Interviewer: The target is alkylmercury lyase: MIEVLYFDGCPSHEVFMPRLRALLDAAGIEDPIHEQAVETDVDAQAHRFLGSPTLRIDGVDVDPTAAHPTDYGLQCRLYPTPDGVRGTPPDEWILAALQRRGAALTAD

The starting binder is a nanobody: QLQLVESGGGLVQAGGSLRLSCTASGSVVFWGWFRQGPGKEREFVAYIYLSSGSTYYADSVKGRFTISRDNAKNTLYLQMNSLKSEDTAVYYCAAVRSYYDLENVWGKGTRVTVSS

Computed backbone of the complex, before any changes:
Amino acid sequence: MIEVLYFDGCPSHEVFMPRLRALLDAAGIEDPIHEQAVETDVDAQAHRFLGSPTLRIDGVDVDPTAAHPTDYGLQCRLYPTPDGVRGTPPDEWILAALQRRGAALTAD
Amino acid sequence: QLQLVESGGGLVQAGGSLRLSCTASGSVVFWGWFRQGPGKEREFVAYIYLSSGSTYYADSVKGRFTISRDNAKNTLYLQMNSLKSEDTAVYYCAAVRSYYDLENVWGKGTRVTVSS
């Protein structure tokens, strides 16, 4: 399952969705993207929502360090990458998560 | 317009320590340090999430460098201990002003030279 959690108050979600679709298409992945709006602080806590947008592949955040932060909230998310700060996950993290998904299917 | 001014660079012997400072002219939502060594690509060093205070370090500096901030002075620090020759670089402060303007703002850099 490819799932995007978002908060309408943050601008990065709007540019992320077409980029994610294009990346999936280029990789030959036809899976639908399941979008989930996070509308309240209670929902943010329940979804362990670090900020908009959040991308989960088979329930796992594409940011390999996402298990450590607990600052959940109705907020925008910033991604500190080696090249600078971005408002969306870098392609490299998304592709690595998709590769782990493929490797899990071929392993015992 | 947001401006970032680094200071504290200089020449230091291997094994020594140095503290870099970065003063911001306005509010930021993300703040961090990057560096570029001679003939190398720029790389991140450390950053701090301002909402939570959570910190993250590149593997090459973990355990030796500490990032911190002083809200009253609107200043970010990088304490560098156990310096090695491979830490020689121009160190850049970088920040983002708001969630609605994610363009990175960079300082002009401060040079650190670690001699043997």

Where do they meet?

Designer: Mostly along target loops. Numbering each chain sequentially, binder Phe30 lies against target Leu78 and Val85, while binder Tyr49 and Asn104 hydrogen-bond to their respective backbones. All structures and outcomes here are computed, not measured.

Interviewer: Call the best design so far the parent. Is F30I+Y47F+N104I tighter, looser or the same?

Designer: Looser, by prediction, with no reliable pose. Binder Ile104 cannot make a side-chain hydrogen bond to target Val85, which may contribute.

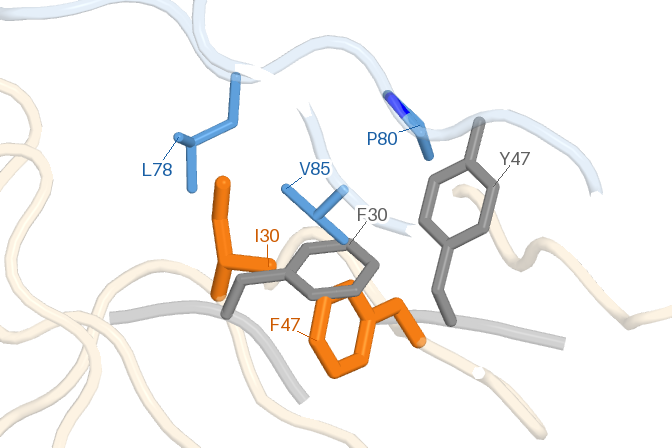
Y47F and F30I near target Leu78, Pro80 and Val85, with old side chains gray, new ones orange and target residues blue. Here and below, any dashes link polar atoms that lie close in one sampled model; some don't hold up in repeat predictions, and the text doesn't count them.

Interviewer: How would Y56N+N104P fare?

Designer: Likely worse, and its placement is uncertain. Binder Tyr56 has no steady contact to lose, so suspicion falls on proline, which cannot donate a hydrogen bond to target Val85.

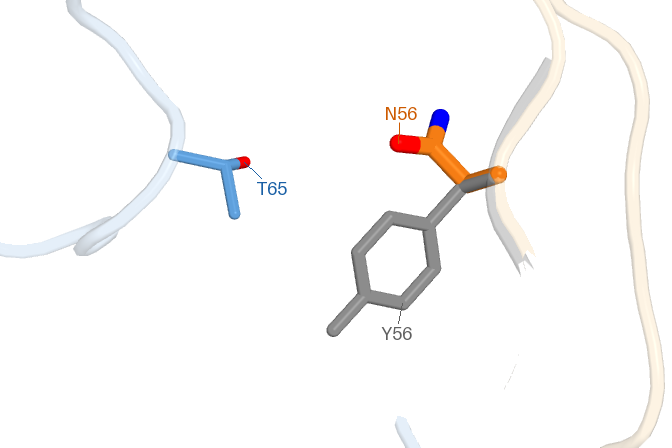
Y56N, laid onto the parent's pose, near target Thr65.

Interviewer: Does Y47A+Y49R+Y99V raise, lower or preserve binding?

Designer: It raises predicted binding greatly, and this mutant becomes the parent. Binder Arg49 trades tyrosine's contacts with target Leu78 for a salt bridge to Asp71, packing against Gln75 and a hydrogen bond to the Cys76 backbone. Binder Ala47 meets target Leu78 instead of Pro80, and binder Val99 keeps target Cys76. The charge pairing plausibly helps, though no swap is isolated.

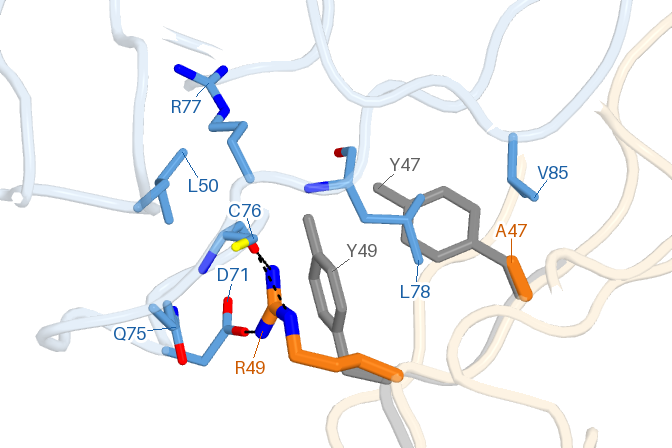
Y49R and Y47A, with the old binder laid onto the new pose, near target Asp71, Gln75, Cys76 and Leu78.

Interviewer: Would F30E+R49P+S52G destabilise the complex?

Designer: Likely yes. The pose shifts, and binder Pro49 touches target Leu78 without arginine's salt bridge. Binder Glu30 puts a charge against hydrophobic target Leu78 and Val85, probably another cost.

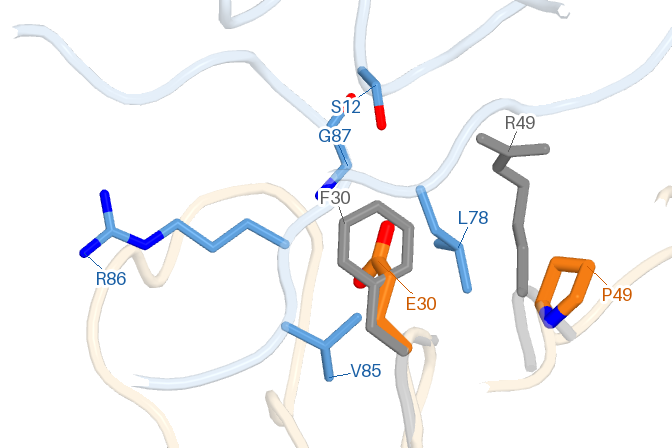
F30E and R49P, with the old binder laid onto the new pose, near target Leu78 and Val85.

Interviewer: Is S52Y+Y56R+V96W a poorer binder?

Designer: Yes, predicted to be far poorer. In the parent, binder Tyr56 hydrogen-bonds to target Asp71 and rests against Pro69 and Leu78. Replacing it while enlarging two marginal contacts may spoil the fit, but no dependable pose shows how.

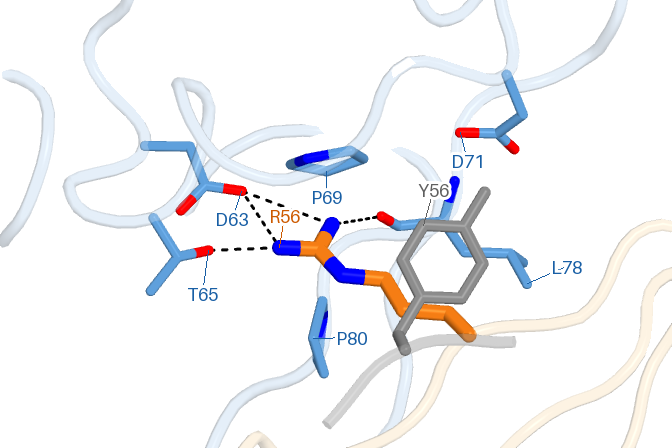
Y56R near target Pro69, Asp71 and Leu78.

Interviewer: Your verdict on V99Y+N104Q?

Designer: Much looser, the prediction says, with no settled pose. Binder Val99 touches target Cys76, and binder Asn104 bonds to target Val85. Both replacements are larger, but glutamine keeps the amide, so the contacts leave this drop unexplained.

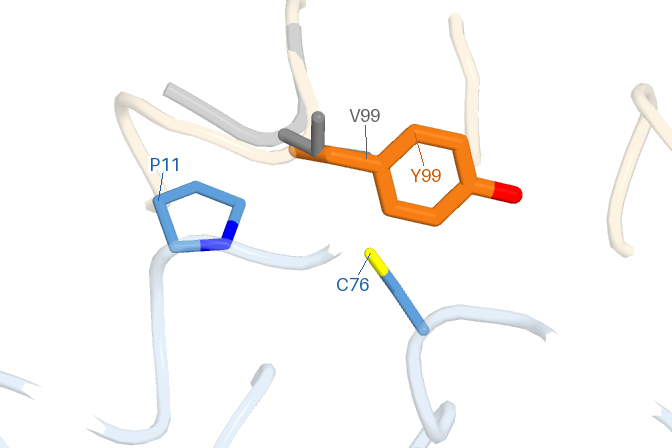
V99Y, laid onto the parent's pose, near target Pro11 and Cys76.

Interviewer: How would the binder do carrying F30N+I48E+S52R?

Designer: Likely far worse, and it cannot be placed reliably. Binder Phe30 spans target Cys76, Arg77, Leu78 and Val85, a largely hydrophobic patch that small, polar asparagine may cover poorly.

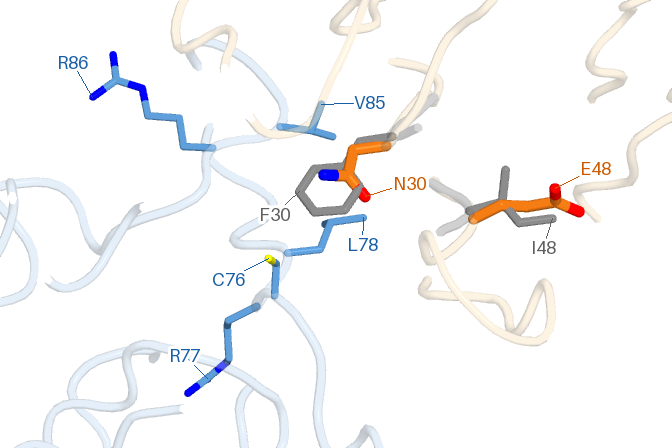
F30N and I48E, laid onto the parent's pose, near target Leu78 and Val85.

Interviewer: What does Y56D+L102V+N104F do to binding?

Designer: It lowers it sharply in the prediction, leaving no clear pose. Binder Asp56 might repel target Asp71, and the binder's Phe104 ring cannot replace the hydrogen bond to target Val85.

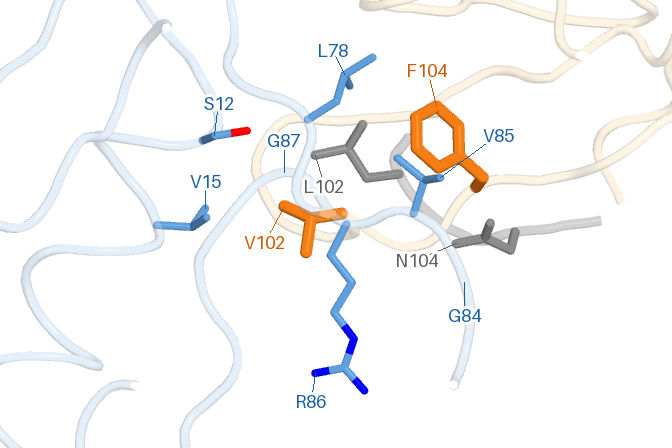
N104F and L102V near target Gly84, Val85 and Gly87.

Interviewer: Would you expect F30L+N104Q to weaken the complex?

Designer: Yes, likely by a lot. Both swaps are conservative, yet the pose becomes uncertain. Both binder positions contact target Val85 in the parent, so the fit there may be sensitive to shape.

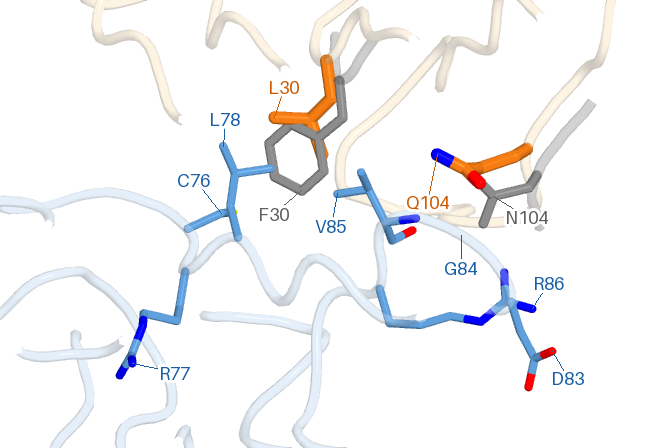
F30L and N104Q near target Leu78, Gly84 and Val85.

Interviewer: Does I48Y+Y56N+N104F bind more poorly?

Designer: Yes, far more poorly, as modelled. No trustworthy pose emerges, but the binder gives up the ring lying against target Pro69 and Leu78 and the amide bonding to target Val85. Either could matter.

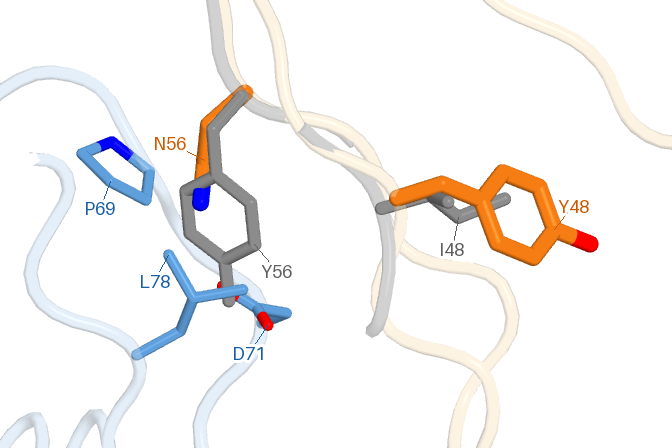
Y56N and I48Y, laid onto the parent's pose, near target Pro69, Asp71 and Leu78.

Interviewer: Tighter, looser or the same with S52G+S54I+N104S?

Designer: Predicted much looser, with its placement unresolved. Binder Ile54 lacks the hydroxyl that bonds to target Asp71, and binder Ser104 may be too short to reach target Val85.

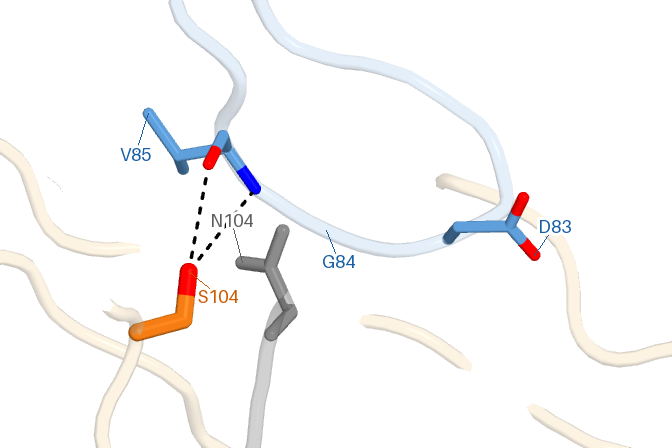
N104S near target Asp83, Gly84 and Val85.

Interviewer: How would F30V+L102F compare?

Designer: Likely better, and it becomes the parent. Binder Leu102 only grazes the target, whereas Phe102 lies against target Leu78, Val85, Arg86 and Gly87. The smaller binder Val30 keeps target Leu78 and Val85. It may make room for the new ring, so the swaps could work as a pair.

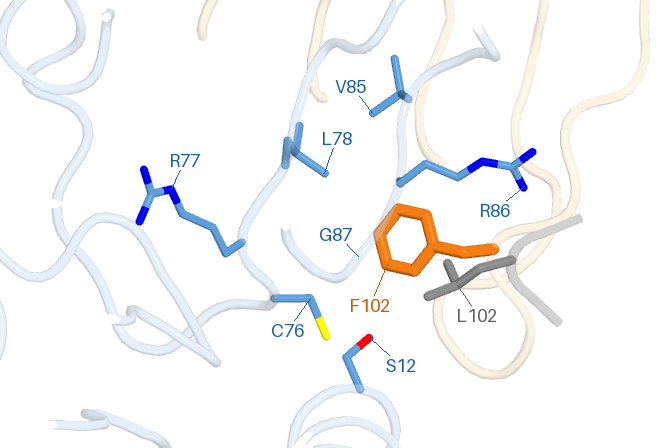
L102F near target Leu78, Val85, Arg86 and Gly87.

Interviewer: Does R49N+S51G+F102L raise, lower or preserve binding?

Designer: It lowers predicted binding steeply, and no firm pose remains. Binder Asn49 cannot form a salt bridge with target Asp71, and losing the binder's Phe102 ring probably adds to the cost.

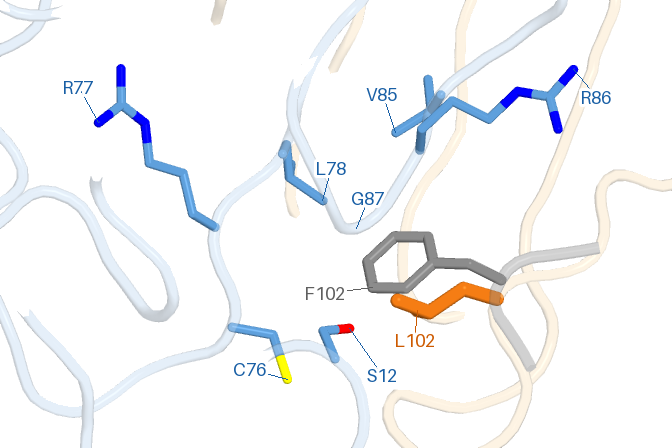
F102L near target Leu78, Val85 and Arg86.

Interviewer: Would F102I+N104E destabilise the complex?

Designer: Yes, likely severely, with the pose in doubt. Binder Ile102 may cover less than the ring does, and charged binder Glu104 cannot donate a side-chain hydrogen bond to the target's Val85 backbone.

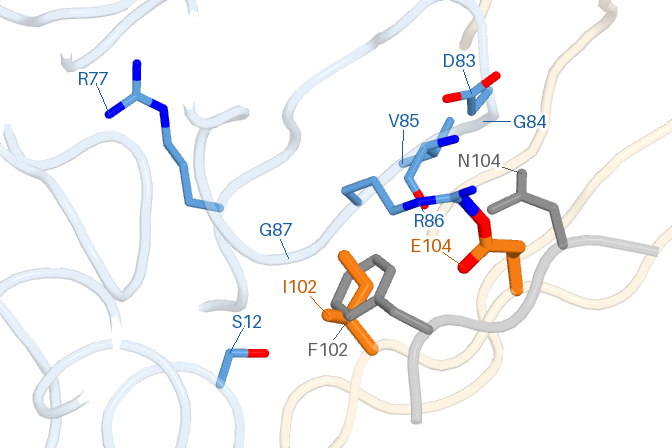
F102I and N104E near target Gly84, Val85 and Arg86.

Interviewer: Is R49F+V99Y+F102M poorer than the parent?

Designer: Yes, computed to be far poorer. In a shifted pose, binder Phe49 packs around target Leu78 with no salt bridge, binder Tyr99 moves to the target helix around Ser12, and binder Met102 keeps only target Arg86. The new packing apparently cannot repay those losses.

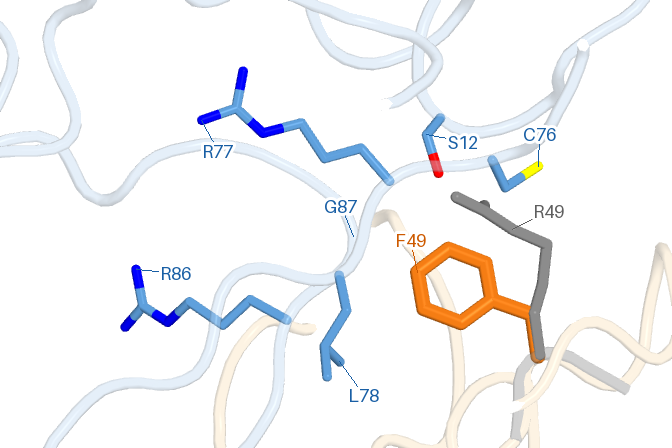
R49F, with the old binder laid onto the new pose, near target Cys76, Arg77 and Leu78.

Interviewer: What is the call on V30F+W31M+F102L?

Designer: Looser, as modelled. Binder Phe30 still meets target Leu78 and Val85, but binder Leu102 merely brushes the surface, and position 31 has no steady contact either way. The ring seems more useful at 102 than at 30.

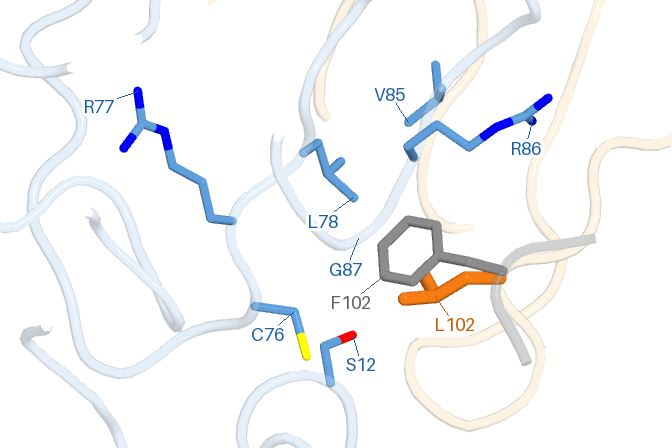
F102L near target Ser12, Leu78, Val85 and Gly87.

Interviewer: How would V30I+Y100M+F102L fare?

Designer: Likely far worse. Binder Ile30 keeps target Leu78 and Val85, and binder Met100 keeps target Pro11. The evident loss is again packing at binder position 102, though that may not explain so large a drop.

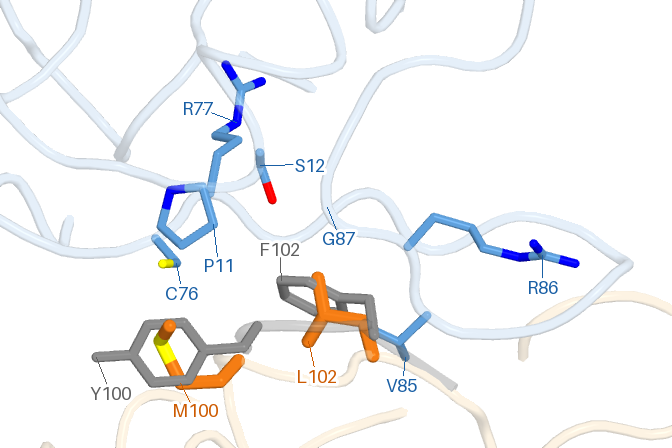
F102L and Y100M near target Pro11, Val85 and Arg86.

Interviewer: What happens to binding with Y56F+F102Y+N104Y?

Designer: It is predicted to fall sharply, without a credible pose. The binder loses the hydroxyl bonding to target Asp71 and the amide bonding to target Val85, while its Tyr102 may push a hydroxyl into hydrophobic packing.

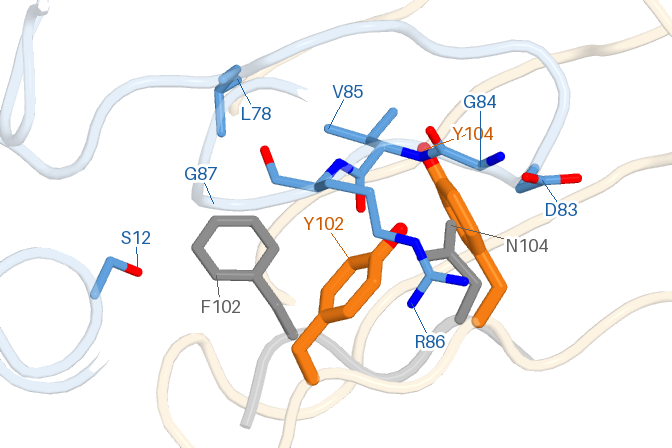
F102Y and N104Y, laid onto the parent's pose, near target Leu78, Gly84 and Val85.

Interviewer: Would A47Y+V99Y+N104Q destabilise the complex?

Designer: No, it is likely stabilised, and this mutant becomes the parent. Binder Ala47 hardly reaches target Val85, whereas Tyr47 covers target Leu78, Pro80 and Val85. Binder Tyr99 and Gln104 keep their predecessors' contacts, and binder Tyr56 moves its hydrogen bond from target Asp71 to Thr65. V99Y+N104Q fares far worse on an earlier parent, so its effect seems to depend on binder positions 30, 47 or 102.

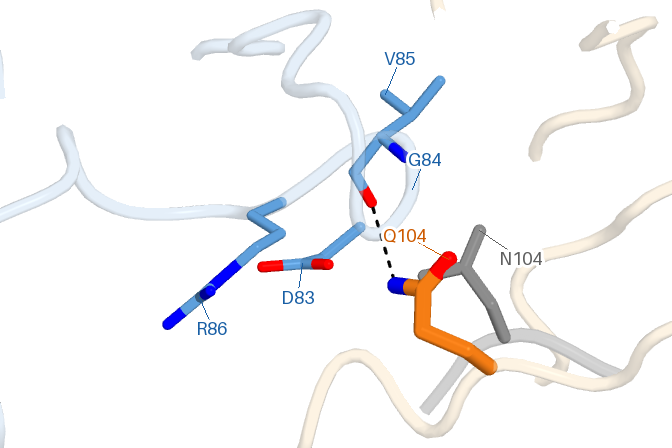
N104Q near target Gly84 and Val85.

Interviewer: Which design is best overall?

Designer: That one, predicted to bind far better than the start, with a confidently modelled interface. Binder positions 47 and 99 are tyrosine again, leaving F30V+Y49R+L102F+N104Q: QLQLVESGGGLVQAGGSLRLSCTASGSVVVWGWFRQGPGKEREFVAYIRLSSGSTYYADSVKGRFTISRDNAKNTLYLQMNSLKSEDTAVYYCAAVRSYYDFEQVWGKGTRVTVSS

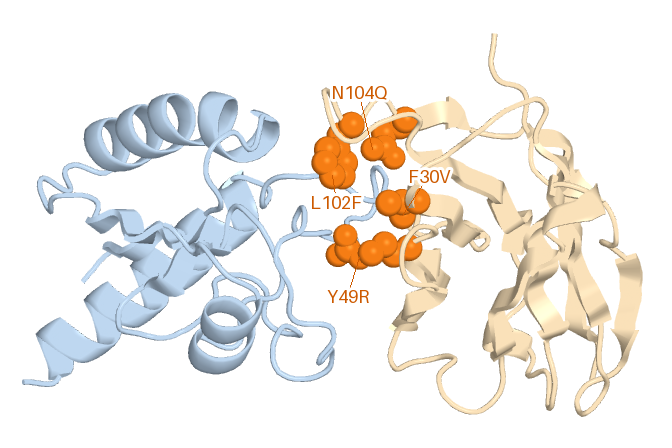
The final complex, with the target pale blue, the binder pale orange and side chains that differ from the start as orange spheres.

Interviewer: What does this target want from a binder?

Designer: The predictions favor hydrophobic cover over target Leu78, Pro80 and Val85, supplied by binder Tyr47 and Phe102 alongside a compact Val30. They favor arginine at binder position 49, pairing with target Asp71, and tyrosine at 56, which both packs and hydrogen-bonds. Binder position 104 suits an amide that reaches the target's Val85 backbone, asparagine or glutamine depending on its surroundings.

They disfavor mutants that remove the binder's Arg49, Tyr56 or Phe102, put a polar residue at 30, or drop the amide at 104. Since every mutant combines swaps, these preferences for single positions remain inferences.